A protein surface crowded with carboxylates poses a chemical problem: any partner that covers those charges has to replace the water it strips from them. The site considered here, on the nucleoid-associated protein WIGBR5260 from Wigglesworthia glossinidia brevipalpis, was largely helical and mixed acidic side chains with nonpolar ones. The binder was an antibody Fv, with residues numbered sequentially along each chain. All structures and binding outcomes described here were computed, and none was measured.

Target sequence: MNKLMKQAQKIQEKMKLIQEEISKLEAIGESGAGLVKIKLNGSRYCNYVKIDNSLLKDKEMLEDLIVAAFNDAIRRISEIQQEKIASVSSSIQIPEGFKMPF

Starting design: VH: QVQLVQSGAEVKKPGASVKVSCKASGYTIAEYKTNWMRQAPGQGLEWMGWINPQRGKITYADKFQGRVTFTLDTSISTAYMELSRLRSDDTAVYYCARGGKFERIDYALAIWGQGTLVTVSS VL: DVVMTQSPLSLPVTLGQPASISCRSSQSLQYKPGINLLHWYLQKPGQSPQLLIYEASNRASGVPDRFSGSGSGTDFTLKISRVEAEDVGVYYCMQTFGGRYTFGQGTKLEIK

A model of the two together, with the target as the first chain:
Amino acid sequence: MNKLMKQAQKIQEKMKLIQEEISKLEAIGESGAGLVKIKLNGSRYCNYVKIDNSLLKDKEMLEDLIVAAFNDAIRRISEIQQEKIASVSSSIQIPEGFKMPF
Amino acid sequence: QVQLVQSGAEVKKPGASVKVSCKASGYTIAEYKTNWMRQAPGQGLEWMGWINPQRGKITYADKFQGRVTFTLDTSISTAYMELSRLRSDDTAVYYCARGGKFERIDYALAIWGQGTLVTVSS
Amino acid sequence: DVVMTQSPLSLPVTLGQPASISCRSSQSLQYKPGINLLHWYLQKPGQSPQLLIYEASNRASGVPDRFSGSGSGTDFTLKISRVEAEDVGVYYCMQTFGGRYTFGQGTKLEIK
């Protein structure tokens, strides 16, 4: 029982560190071959938007490209997070029935 | 393999409504704007508007505002154009066409339906 | 709305001769240097329109190289180096700048 409790505590501490690392990951989404760039982090905050001046005269294209860039950033951050989780999960011996907190 | 197939010809009386369908195959209709145009006999092409499913937005040309409605049923890959309070000068061939994909600035209308003749007569 | 003006509206041409169609817009269609949101279509008799040229100068897939587009800003030209019988129909320019599209009036090309 003491060994099992200590093993469970180690796993929880590792999971907490993984969650902190995942929240700091960043990805840049793009649309229109780089005319809109949007950066999101793993906590889903948007930290950066760049819009090419050529779009300021075309509201419909600008709105289309903003949506596309956000969706691209979401896709990229999700891929990076999944790769990080898979990499760390394969290096940890997880007992059967233990549920990941994320 | 990419194509748009429209519903058949219709004959309507003034004051009625018409609903033209446009079925997409070979692509995901929700990833593109669908545009509607018309062409009266012997006349030029006239843009009626587009529906953008990714932003949930519709734009109608001013001339048709208040009489036209665009809808989309993604489950059967079909776009619809409904024109109400028909007049004899609404007699035309109506076309749907696929716009560009949103992450690209490709707004040219590369894929067109075969057209649907709507005749409005007393 | 952006007004698109084509000339000529009627274009009789002898087989094998060049043809040229002009399209002018009421405002610039230049999105950025080298990119103009102006497109050309051909509607053959009894058919749907087909895309010939996109973004002023790029041929669509399957379009013969005797078709070329040029121009920038407000003035655009479609050229056919040698007209063939299959080129008969009505040619339209169309602009897609600003989300509200407009067509030119059309140019009817006929063989003399």

## Trial 1: heavy-chain Asn52

In the starting design, heavy-chain Asn52 in CDR-H2 hydrogen-bonded to target Asp64. Asn52Gln kept the amide but added a methylene. Following this change, predicted binding was reduced. The variant could not be placed reliably on the target, so any reason is an inference, but the longer side chain may have carried the amide past its partner.

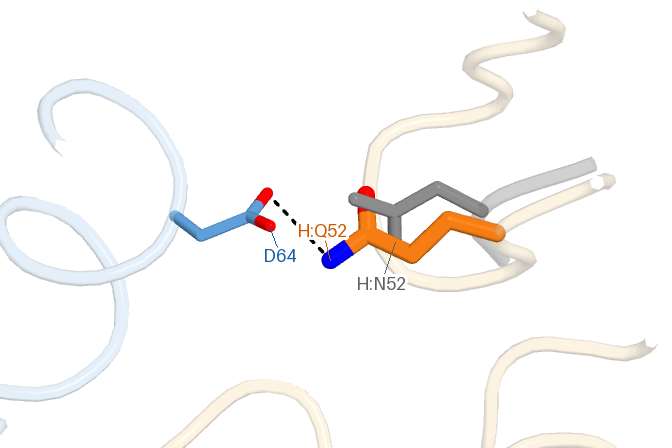
Heavy-chain Asn52Gln beside target Asp64, with the old side chain in gray, the new one in orange and the target residue in blue. Dashes in these pictures mark polar contacts in a single prediction; the text counts only contacts that most of the models share.

## Trial 2: CDR-H2 and CDR-L3

Heavy-chain Trp50Lys + heavy-chain Lys57Asn + light-chain Phe97Glu altered both chains. The tryptophan had rested against target Glu60, the lysine had formed salt bridges with target Glu60 and Glu63, and the phenylalanine had lain against target Lys57. The combination was predicted to weaken binding relative to the starting design. No dependable structure emerged. Losing aromatic packing along with charge pairing was a plausible cause, though no single change could be blamed.

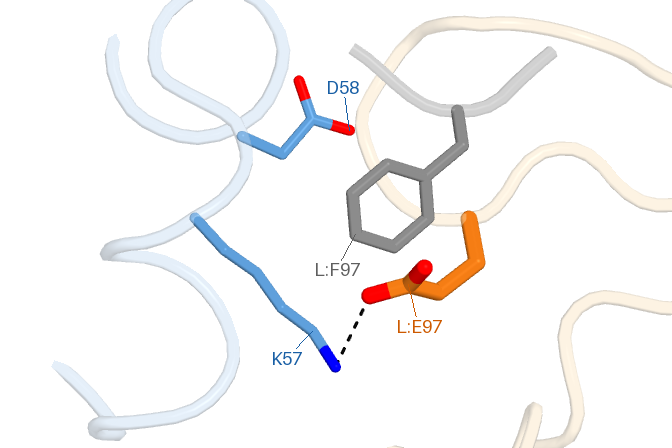
Light-chain Phe97Glu with target Lys57 and Asp58.

## Trial 3: heavy-chain Lys57

Heavy-chain Lys57Tyr put a neutral aromatic ring in place of the cation that paired with target Glu60 and Glu63. The binder bearing it was predicted to underperform the starting design. Its contacts were uncertain, but the result suggested that a phenol was a poor substitute for a positive charge between these glutamates.

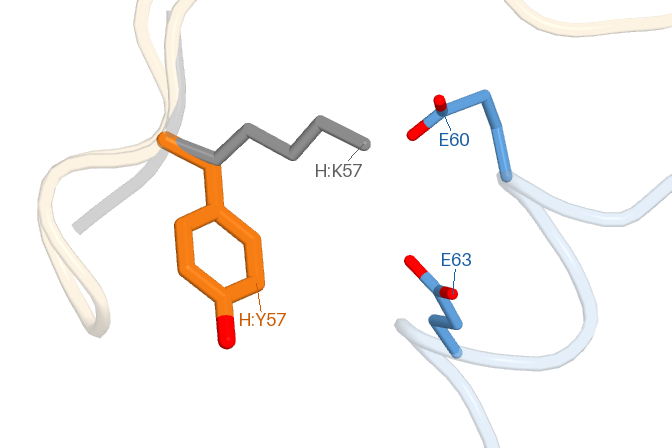
Heavy-chain Lys57Tyr, laid onto the earlier pose, with target Glu60 and Glu63.

## Trial 4: heavy-chain Tyr107

Heavy-chain Tyr107Leu replaced a CDR-H3 residue that packed against target Met61 and hydrogen-bonded to target Asp64. With this change, the antibody was expected to bind about equally well. Leucine only grazed Met61 and had no side-chain group to offer Asp64, so the contacts did not explain the tolerance. The change was not carried forward.

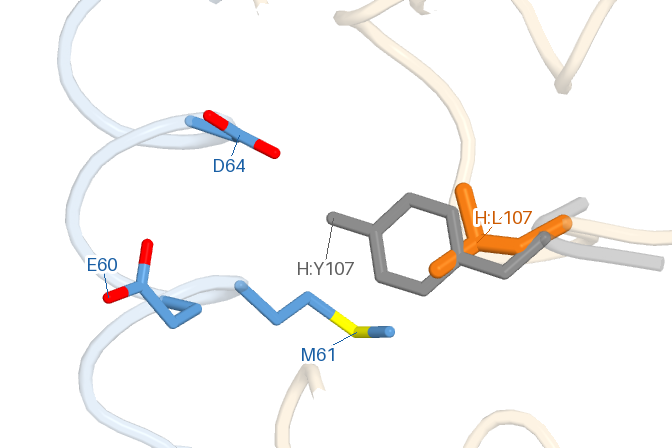
Heavy-chain Tyr107Leu with target Glu60, Met61 and Asp64.

## Trial 5: heavy-chain Asn52

Heavy-chain Asn52His exchanged the amide that bonded to target Asp64 for an imidazole. Set against the starting design, its computed binding was worse, and its position on the target was unresolved. Histidine can donate a hydrogen bond, but its bulkier ring probably could not reproduce the geometry of asparagine.

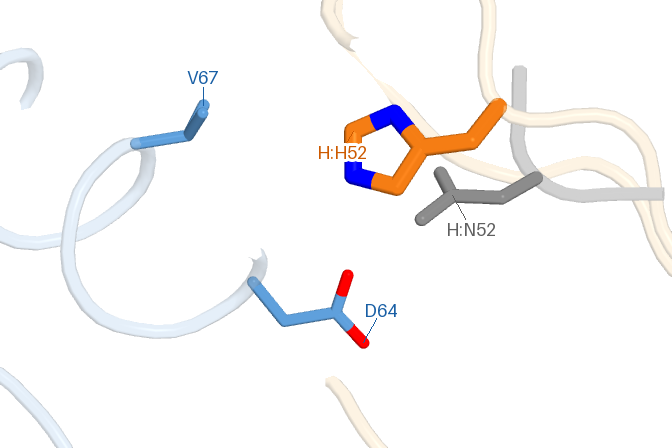
Heavy-chain Asn52His with target Asp64 and Val67.

## Trial 6: across CDR-H2

Heavy-chain Asn52Arg + Arg55Asn + Lys57Ile rearranged the charges of one loop. Alongside the polar contacts of Asn52 and Lys57, Arg55 had formed salt bridges with target Glu60, Glu63 and Asp64 while lying against Glu63, Asp64 and Val67. The variant's predicted grip loosened, and no trustworthy pose was found. An arginine at position 52 apparently could not make up for what was removed, which hinted that the placement of charge mattered.

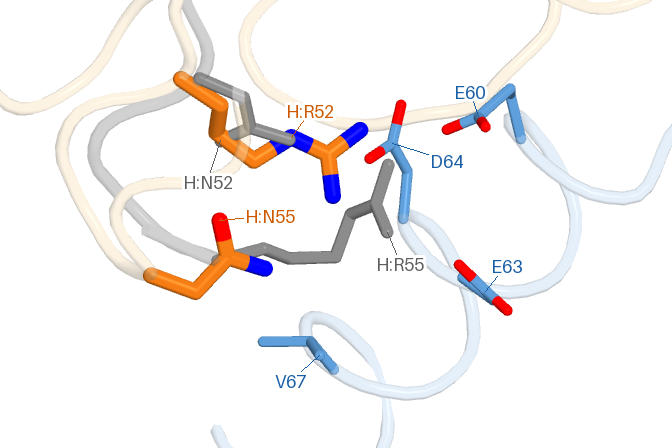
Heavy-chain Arg55Asn and Asn52Arg, laid onto the earlier pose, with target Glu60, Glu63, Asp64 and Val67.

## Trial 7: heavy-chain Phe102

Heavy-chain Phe102Leu shrank a CDR-H3 side chain that leaned on target Asp64. Following the change, modelled binding was essentially unaltered. Another nonpolar group may have sufficed, although the variant's placement was too uncertain to show this. Phenylalanine was retained.

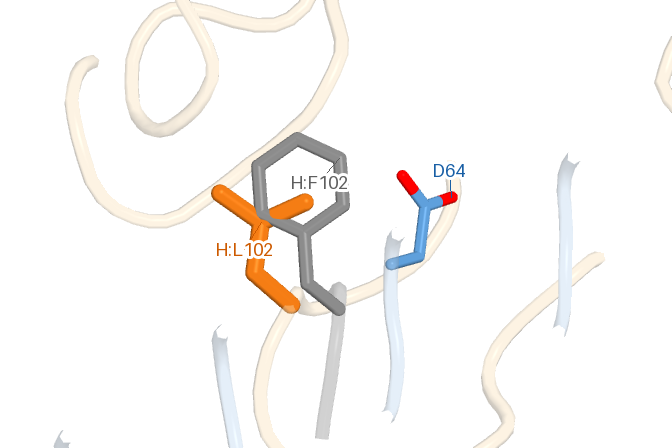
Heavy-chain Phe102Leu with target Asp64.

## Trial 8: heavy-chain Lys33

Heavy-chain Lys33Asp reversed the charge of a CDR-H1 residue that formed a salt bridge with target Asp64. It was predicted to weaken binding, leaving the starting design as the best so far. The new contacts could not be established, but the change had probably turned an attraction into repulsion between carboxylates.

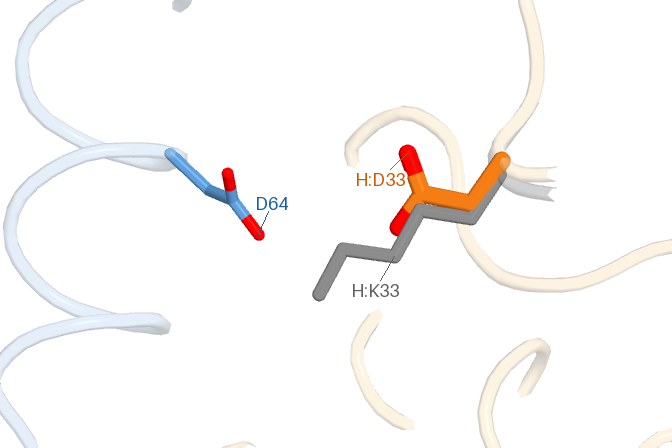
Heavy-chain Lys33Asp, laid onto the earlier pose, with target Asp64.

## Trial 9: CDR-H2 and CDR-L1

This trial combined heavy-chain Arg55Pro + light-chain Tyr31Leu + light-chain Leu37Phe. The arginine had bridged the target's acidic cluster, the tyrosine had touched target Leu35, Ser54, Leu55 and Met61, and the leucine had only brushed target Asp58 and Met61. The binder bearing these changes was predicted to outperform the starting design and became the best design so far.

Light-chain Phe37 now packed against target Met61, while light-chain Leu31 sat against target Ser54 and Leu55 and made a backbone hydrogen bond to target Lys57. In the heavy chain, Pro55 had no lasting contact, Asn52 and Glu103 lost their hydrogen bonds to target Asp64 and Gly32, and Ile105 left Met61. A better light-chain fit probably outweighed these losses, though the trial did not separate the changes.

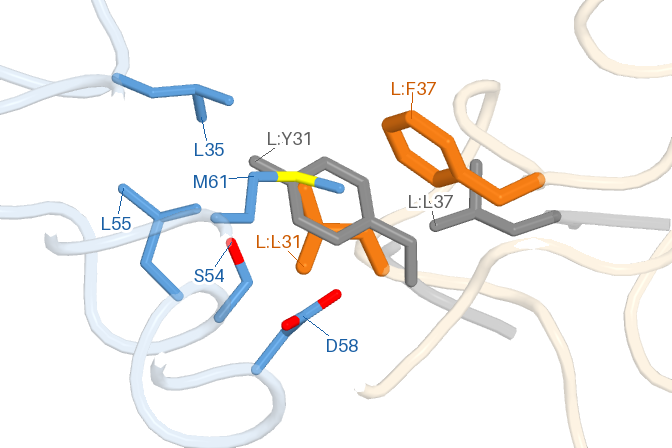
Light-chain Tyr31Leu and Leu37Phe with target Leu35, Ser54, Leu55, Asp58 and Met61.

## Trial 10: CDR-L1 and CDR-L3

Light-chain Lys32Ile + Phe97Leu + Gly98Asn came next. Lys32 had formed a salt bridge with target Asp52, Phe97 had covered target Lys57 and Asp58, and the Gly98 backbone had bonded to Asp58. The modelled grip loosened greatly compared with the best design so far. Without a reliable structure, the lost ion pair and the smaller packing surface were only candidate explanations.

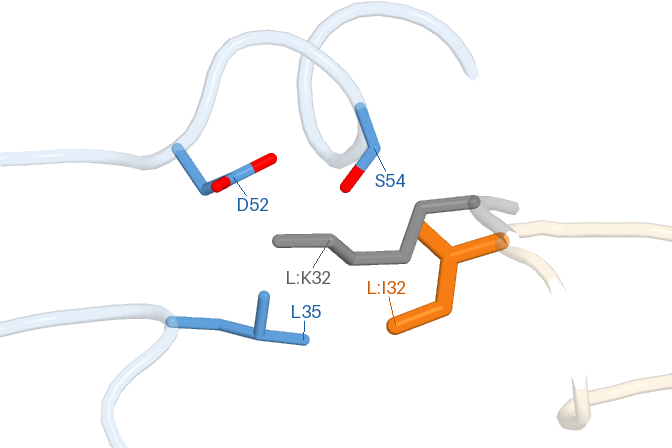
Light-chain Lys32Ile with target Leu35, Asp52 and Ser54.

## Trial 11: heavy-chain Pro55

Heavy-chain Pro55Arg returned arginine to a position where proline made no persistent contact. With this change, the antibody was expected to bind better, and it became the best design so far.

Arg55 again paired with target Glu60, Glu63 and Asp64 and reached Val67. Heavy-chain Asn52 and Glu103 regained their hydrogen bonds and heavy-chain Ile105 met target Leu35, although heavy-chain Lys57 stopped packing against Glu60. A guanidinium group can engage several carboxylates at once, which likely suited this cluster. The design now differed from the start only by light-chain Tyr31Leu + Leu37Phe, supporting the value of that pair.

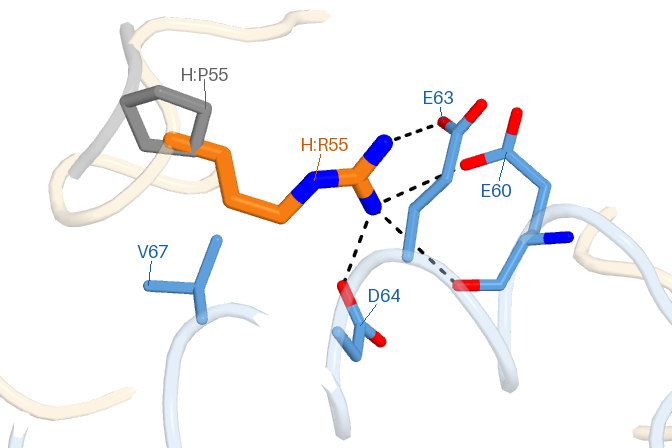
Heavy-chain Pro55Arg, with the earlier binder laid onto the new pose, beside target Glu60, Glu63, Asp64 and Val67.

## Trial 12: CDR-H2 and CDR-L3

Heavy-chain Trp50Lys + heavy-chain Lys57Asn + light-chain Gly98Asn replaced the ring and the cation that met target Glu60, along with the glycine that bonded to target Asp58. Set against the best design so far, computed binding was worse.

Heavy-chain Lys50 and Lys33 both formed salt bridges with Glu60, but heavy-chain Asn57 found no stable partner and light-chain Asn98 scarcely reached Asp58. Heavy-chain Asn52 lost its hydrogen bond, and heavy-chain Arg55 lost its packing against target Asp64 and Val67. The new ion pairs apparently did not repay the disturbance around them.

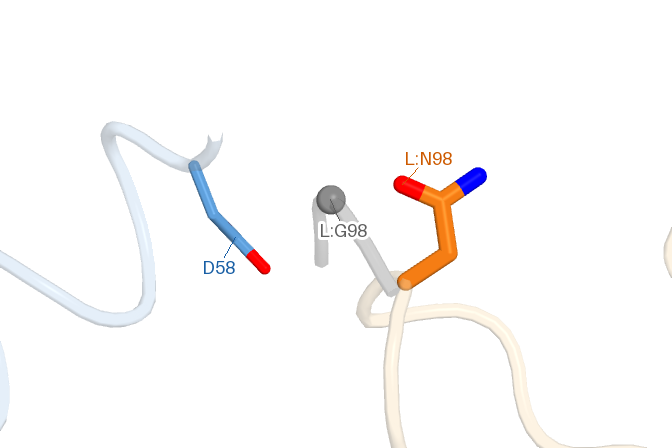
Light-chain Gly98Asn with target Asp58.

## Trial 13: heavy-chain Glu103

Heavy-chain Glu103Gly removed the side chain of a CDR-H3 residue whose backbone hydrogen-bonded to the backbone of target Gly32. The predicted grip tightened, and the change was carried forward. The hydrogen bond survived, and neighbouring heavy-chain Phe102 gained packing against target Val67 and Ala68. Glycine may have let the loop settle more closely, while also removing a negative charge near an acidic surface.

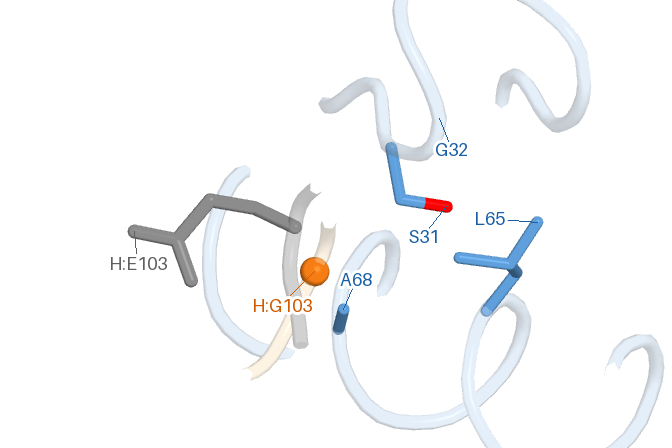
Heavy-chain Glu103Gly with target Ser31, Gly32, Leu65 and Ala68.

## Trial 14: heavy-chain Asn52

Heavy-chain Asn52Asp swapped the amide bonded to target Asp64 for a carboxylate of nearly the same shape. Following this change, predicted binding was sharply reduced relative to the best design so far. No credible pose was obtained, but the chemistry suggested a double cost: a hydrogen-bond donor was lost, and a like charge was placed next to Asp64.

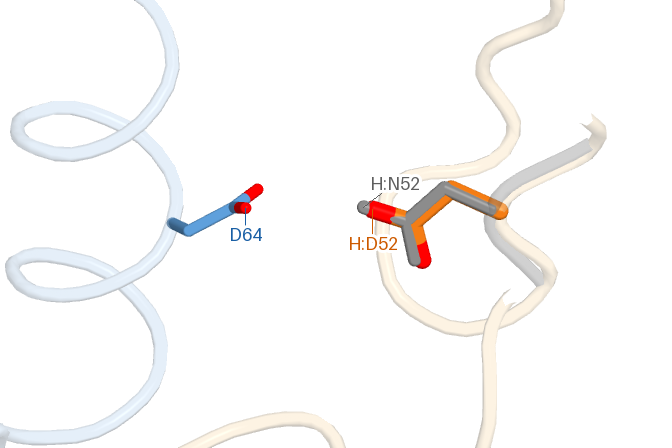
Heavy-chain Asn52Asp, laid onto the earlier pose, with target Asp64.

## Trial 15: CDR-H2, CDR-H3 and CDR-L1

Heavy-chain Arg55His + heavy-chain Tyr107Phe + light-chain Phe37Ile altered the arginine at the acidic cluster and the rings against target Met61, of which the tyrosine also bonded to target Asp64. The combination was predicted to weaken binding greatly.

His55 made only a hydrogen bond to Asp64, Phe107 kept Met61 but lost the bond to Asp64, and Ile37 had no consistent contact. Light-chain Leu31 also let go of target Leu55 and Lys57. Charge pairing and nonpolar packing had probably both suffered, in proportions this trial could not reveal.

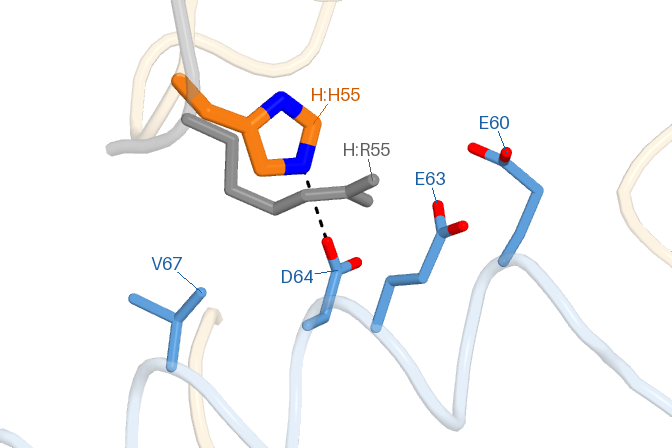
Heavy-chain Arg55His with target Glu60, Glu63, Asp64 and Val67.

## Trial 16: heavy-chain Gly103

Heavy-chain Gly103Thr added a branched, neutral side chain where the backbone bonded to target Gly32. The binder bearing it was predicted to underperform the best design so far. That bond persisted and heavy-chain Phe102 gained contact with target Asp64, so the contacts did not account for the decline. Since both threonine and glutamate ranked below glycine, small size or backbone freedom probably mattered beyond charge alone.

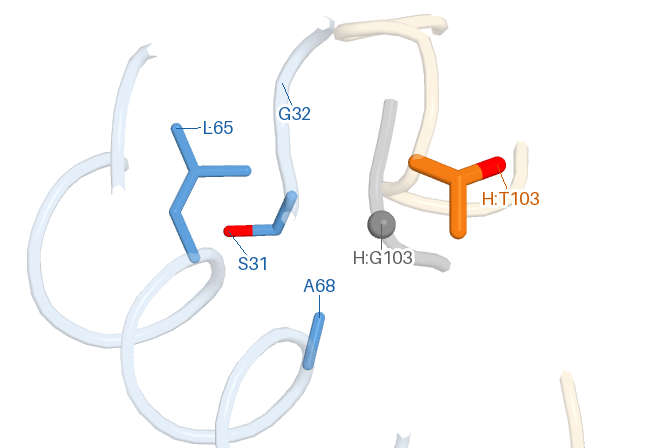
Heavy-chain Gly103Thr with target Ser31, Gly32, Leu65 and Ala68.

## Trial 17: light-chain Gly98

Light-chain Gly98Asn was tried alone, at the residue whose backbone bonded to target Asp58. The antibody was expected to bind about as well as the best design so far, and glycine stayed. Asn98 preserved the bond, packed against Asp58 and hydrogen-bonded to the backbone of target Lys59. These additions may only have offset the cost of dehydrating an amide. The result also suggested that the accompanying changes drove the losses in trials 10 and 12, although the backgrounds differed.

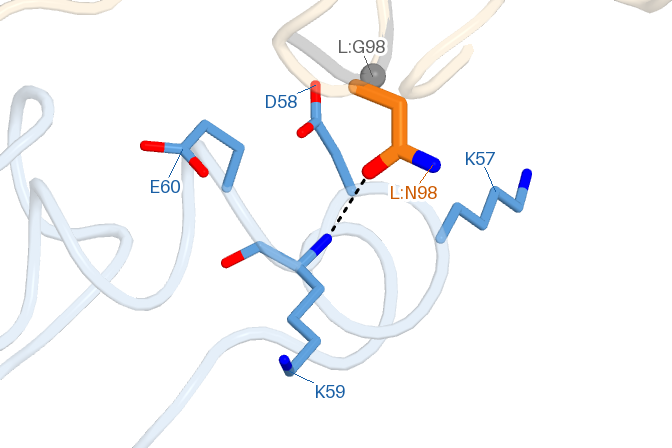
Light-chain Gly98Asn with target Lys57, Asp58, Lys59 and Glu60.

## Trial 18: heavy-chain Arg104

Heavy-chain Arg104Ser shortened a CDR-H3 side chain that only skimmed target Leu65. Set against the best design so far, computed binding was better, and the change was kept. Serine touched Leu65 just as lightly. Heavy-chain Phe102 gained packing against target Asp64, while heavy-chain Ile105 lost it against target Leu35 and Leu65. These shifts gave no clear explanation, though shedding a long, little-used side chain may have helped the loop fit.

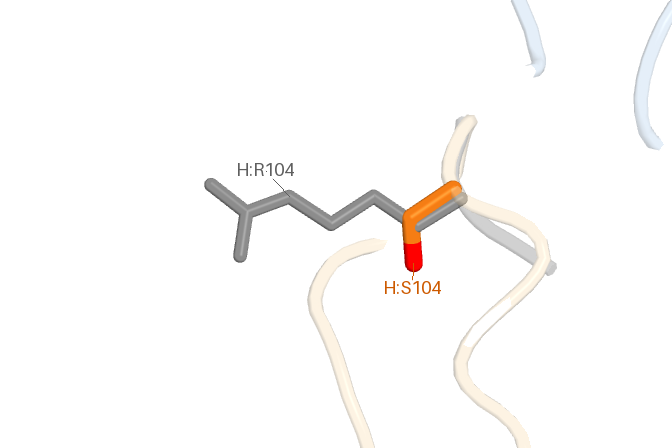
Heavy-chain Arg104Ser, with no target residue close enough to be drawn.

## What the target favored

The best design overall carried heavy-chain Glu103Gly + Arg104Ser and light-chain Tyr31Leu + Leu37Phe. It was predicted to bind far better than the start, with moderate confidence in the modelled interface.

Final design: VH: QVQLVQSGAEVKKPGASVKVSCKASGYTIAEYKTNWMRQAPGQGLEWMGWINPQRGKITYADKFQGRVTFTLDTSISTAYMELSRLRSDDTAVYYCARGGKFGSIDYALAIWGQGTLVTVSS VL: DVVMTQSPLSLPVTLGQPASISCRSSQSLQLKPGINFLHWYLQKPGQSPQLLIYEASNRASGVPDRFSGSGSGTDFTLKISRVEAEDVGVYYCMQTFGGRYTFGQGTKLEIK

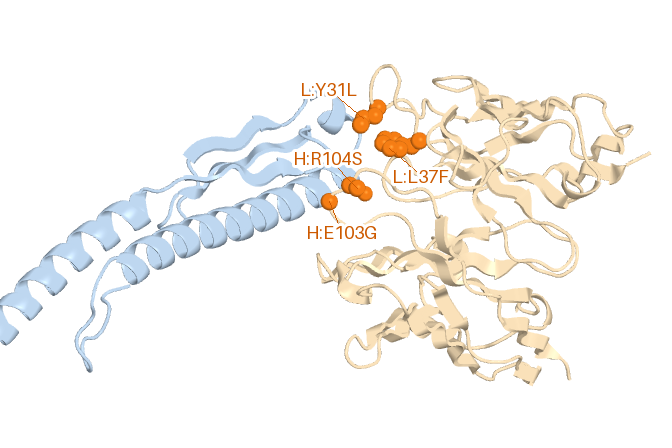
The whole final complex, with the target in pale blue, the binder in pale orange and the side chains that differ from the start as orange spheres.

The predictions favored positive charges and well-placed hydrogen-bond donors facing target Glu60, Glu63 and Asp64. Heavy-chain Lys33, Arg55 and Lys57 supplied the charge, with heavy-chain Trp50 packed alongside. At heavy-chain position 52, the short, neutral asparagine ranked above every alternative tried.

In heavy-chain CDR-H3, they favored glycine at 103, bonded through its backbone to target Gly32, and a small serine at 104. Phe102, Ile105 and Tyr107 provided that loop's packing, with leucine tolerated at 102 or 107 in the starting design. On the light chain, the preferred pair was Leu31 against target Ser54 and Leu55 and aromatic Phe37 against target Met61. Light-chain Lys32 paired with target Asp52, while light-chain Phe97 and the backbone at position 98 held target Asp58.

The predictions argued against acidic side chains facing target Asp64, larger residues at heavy-chain positions 52 and 103, and any loss of the positive charges at heavy-chain positions 55 and 57.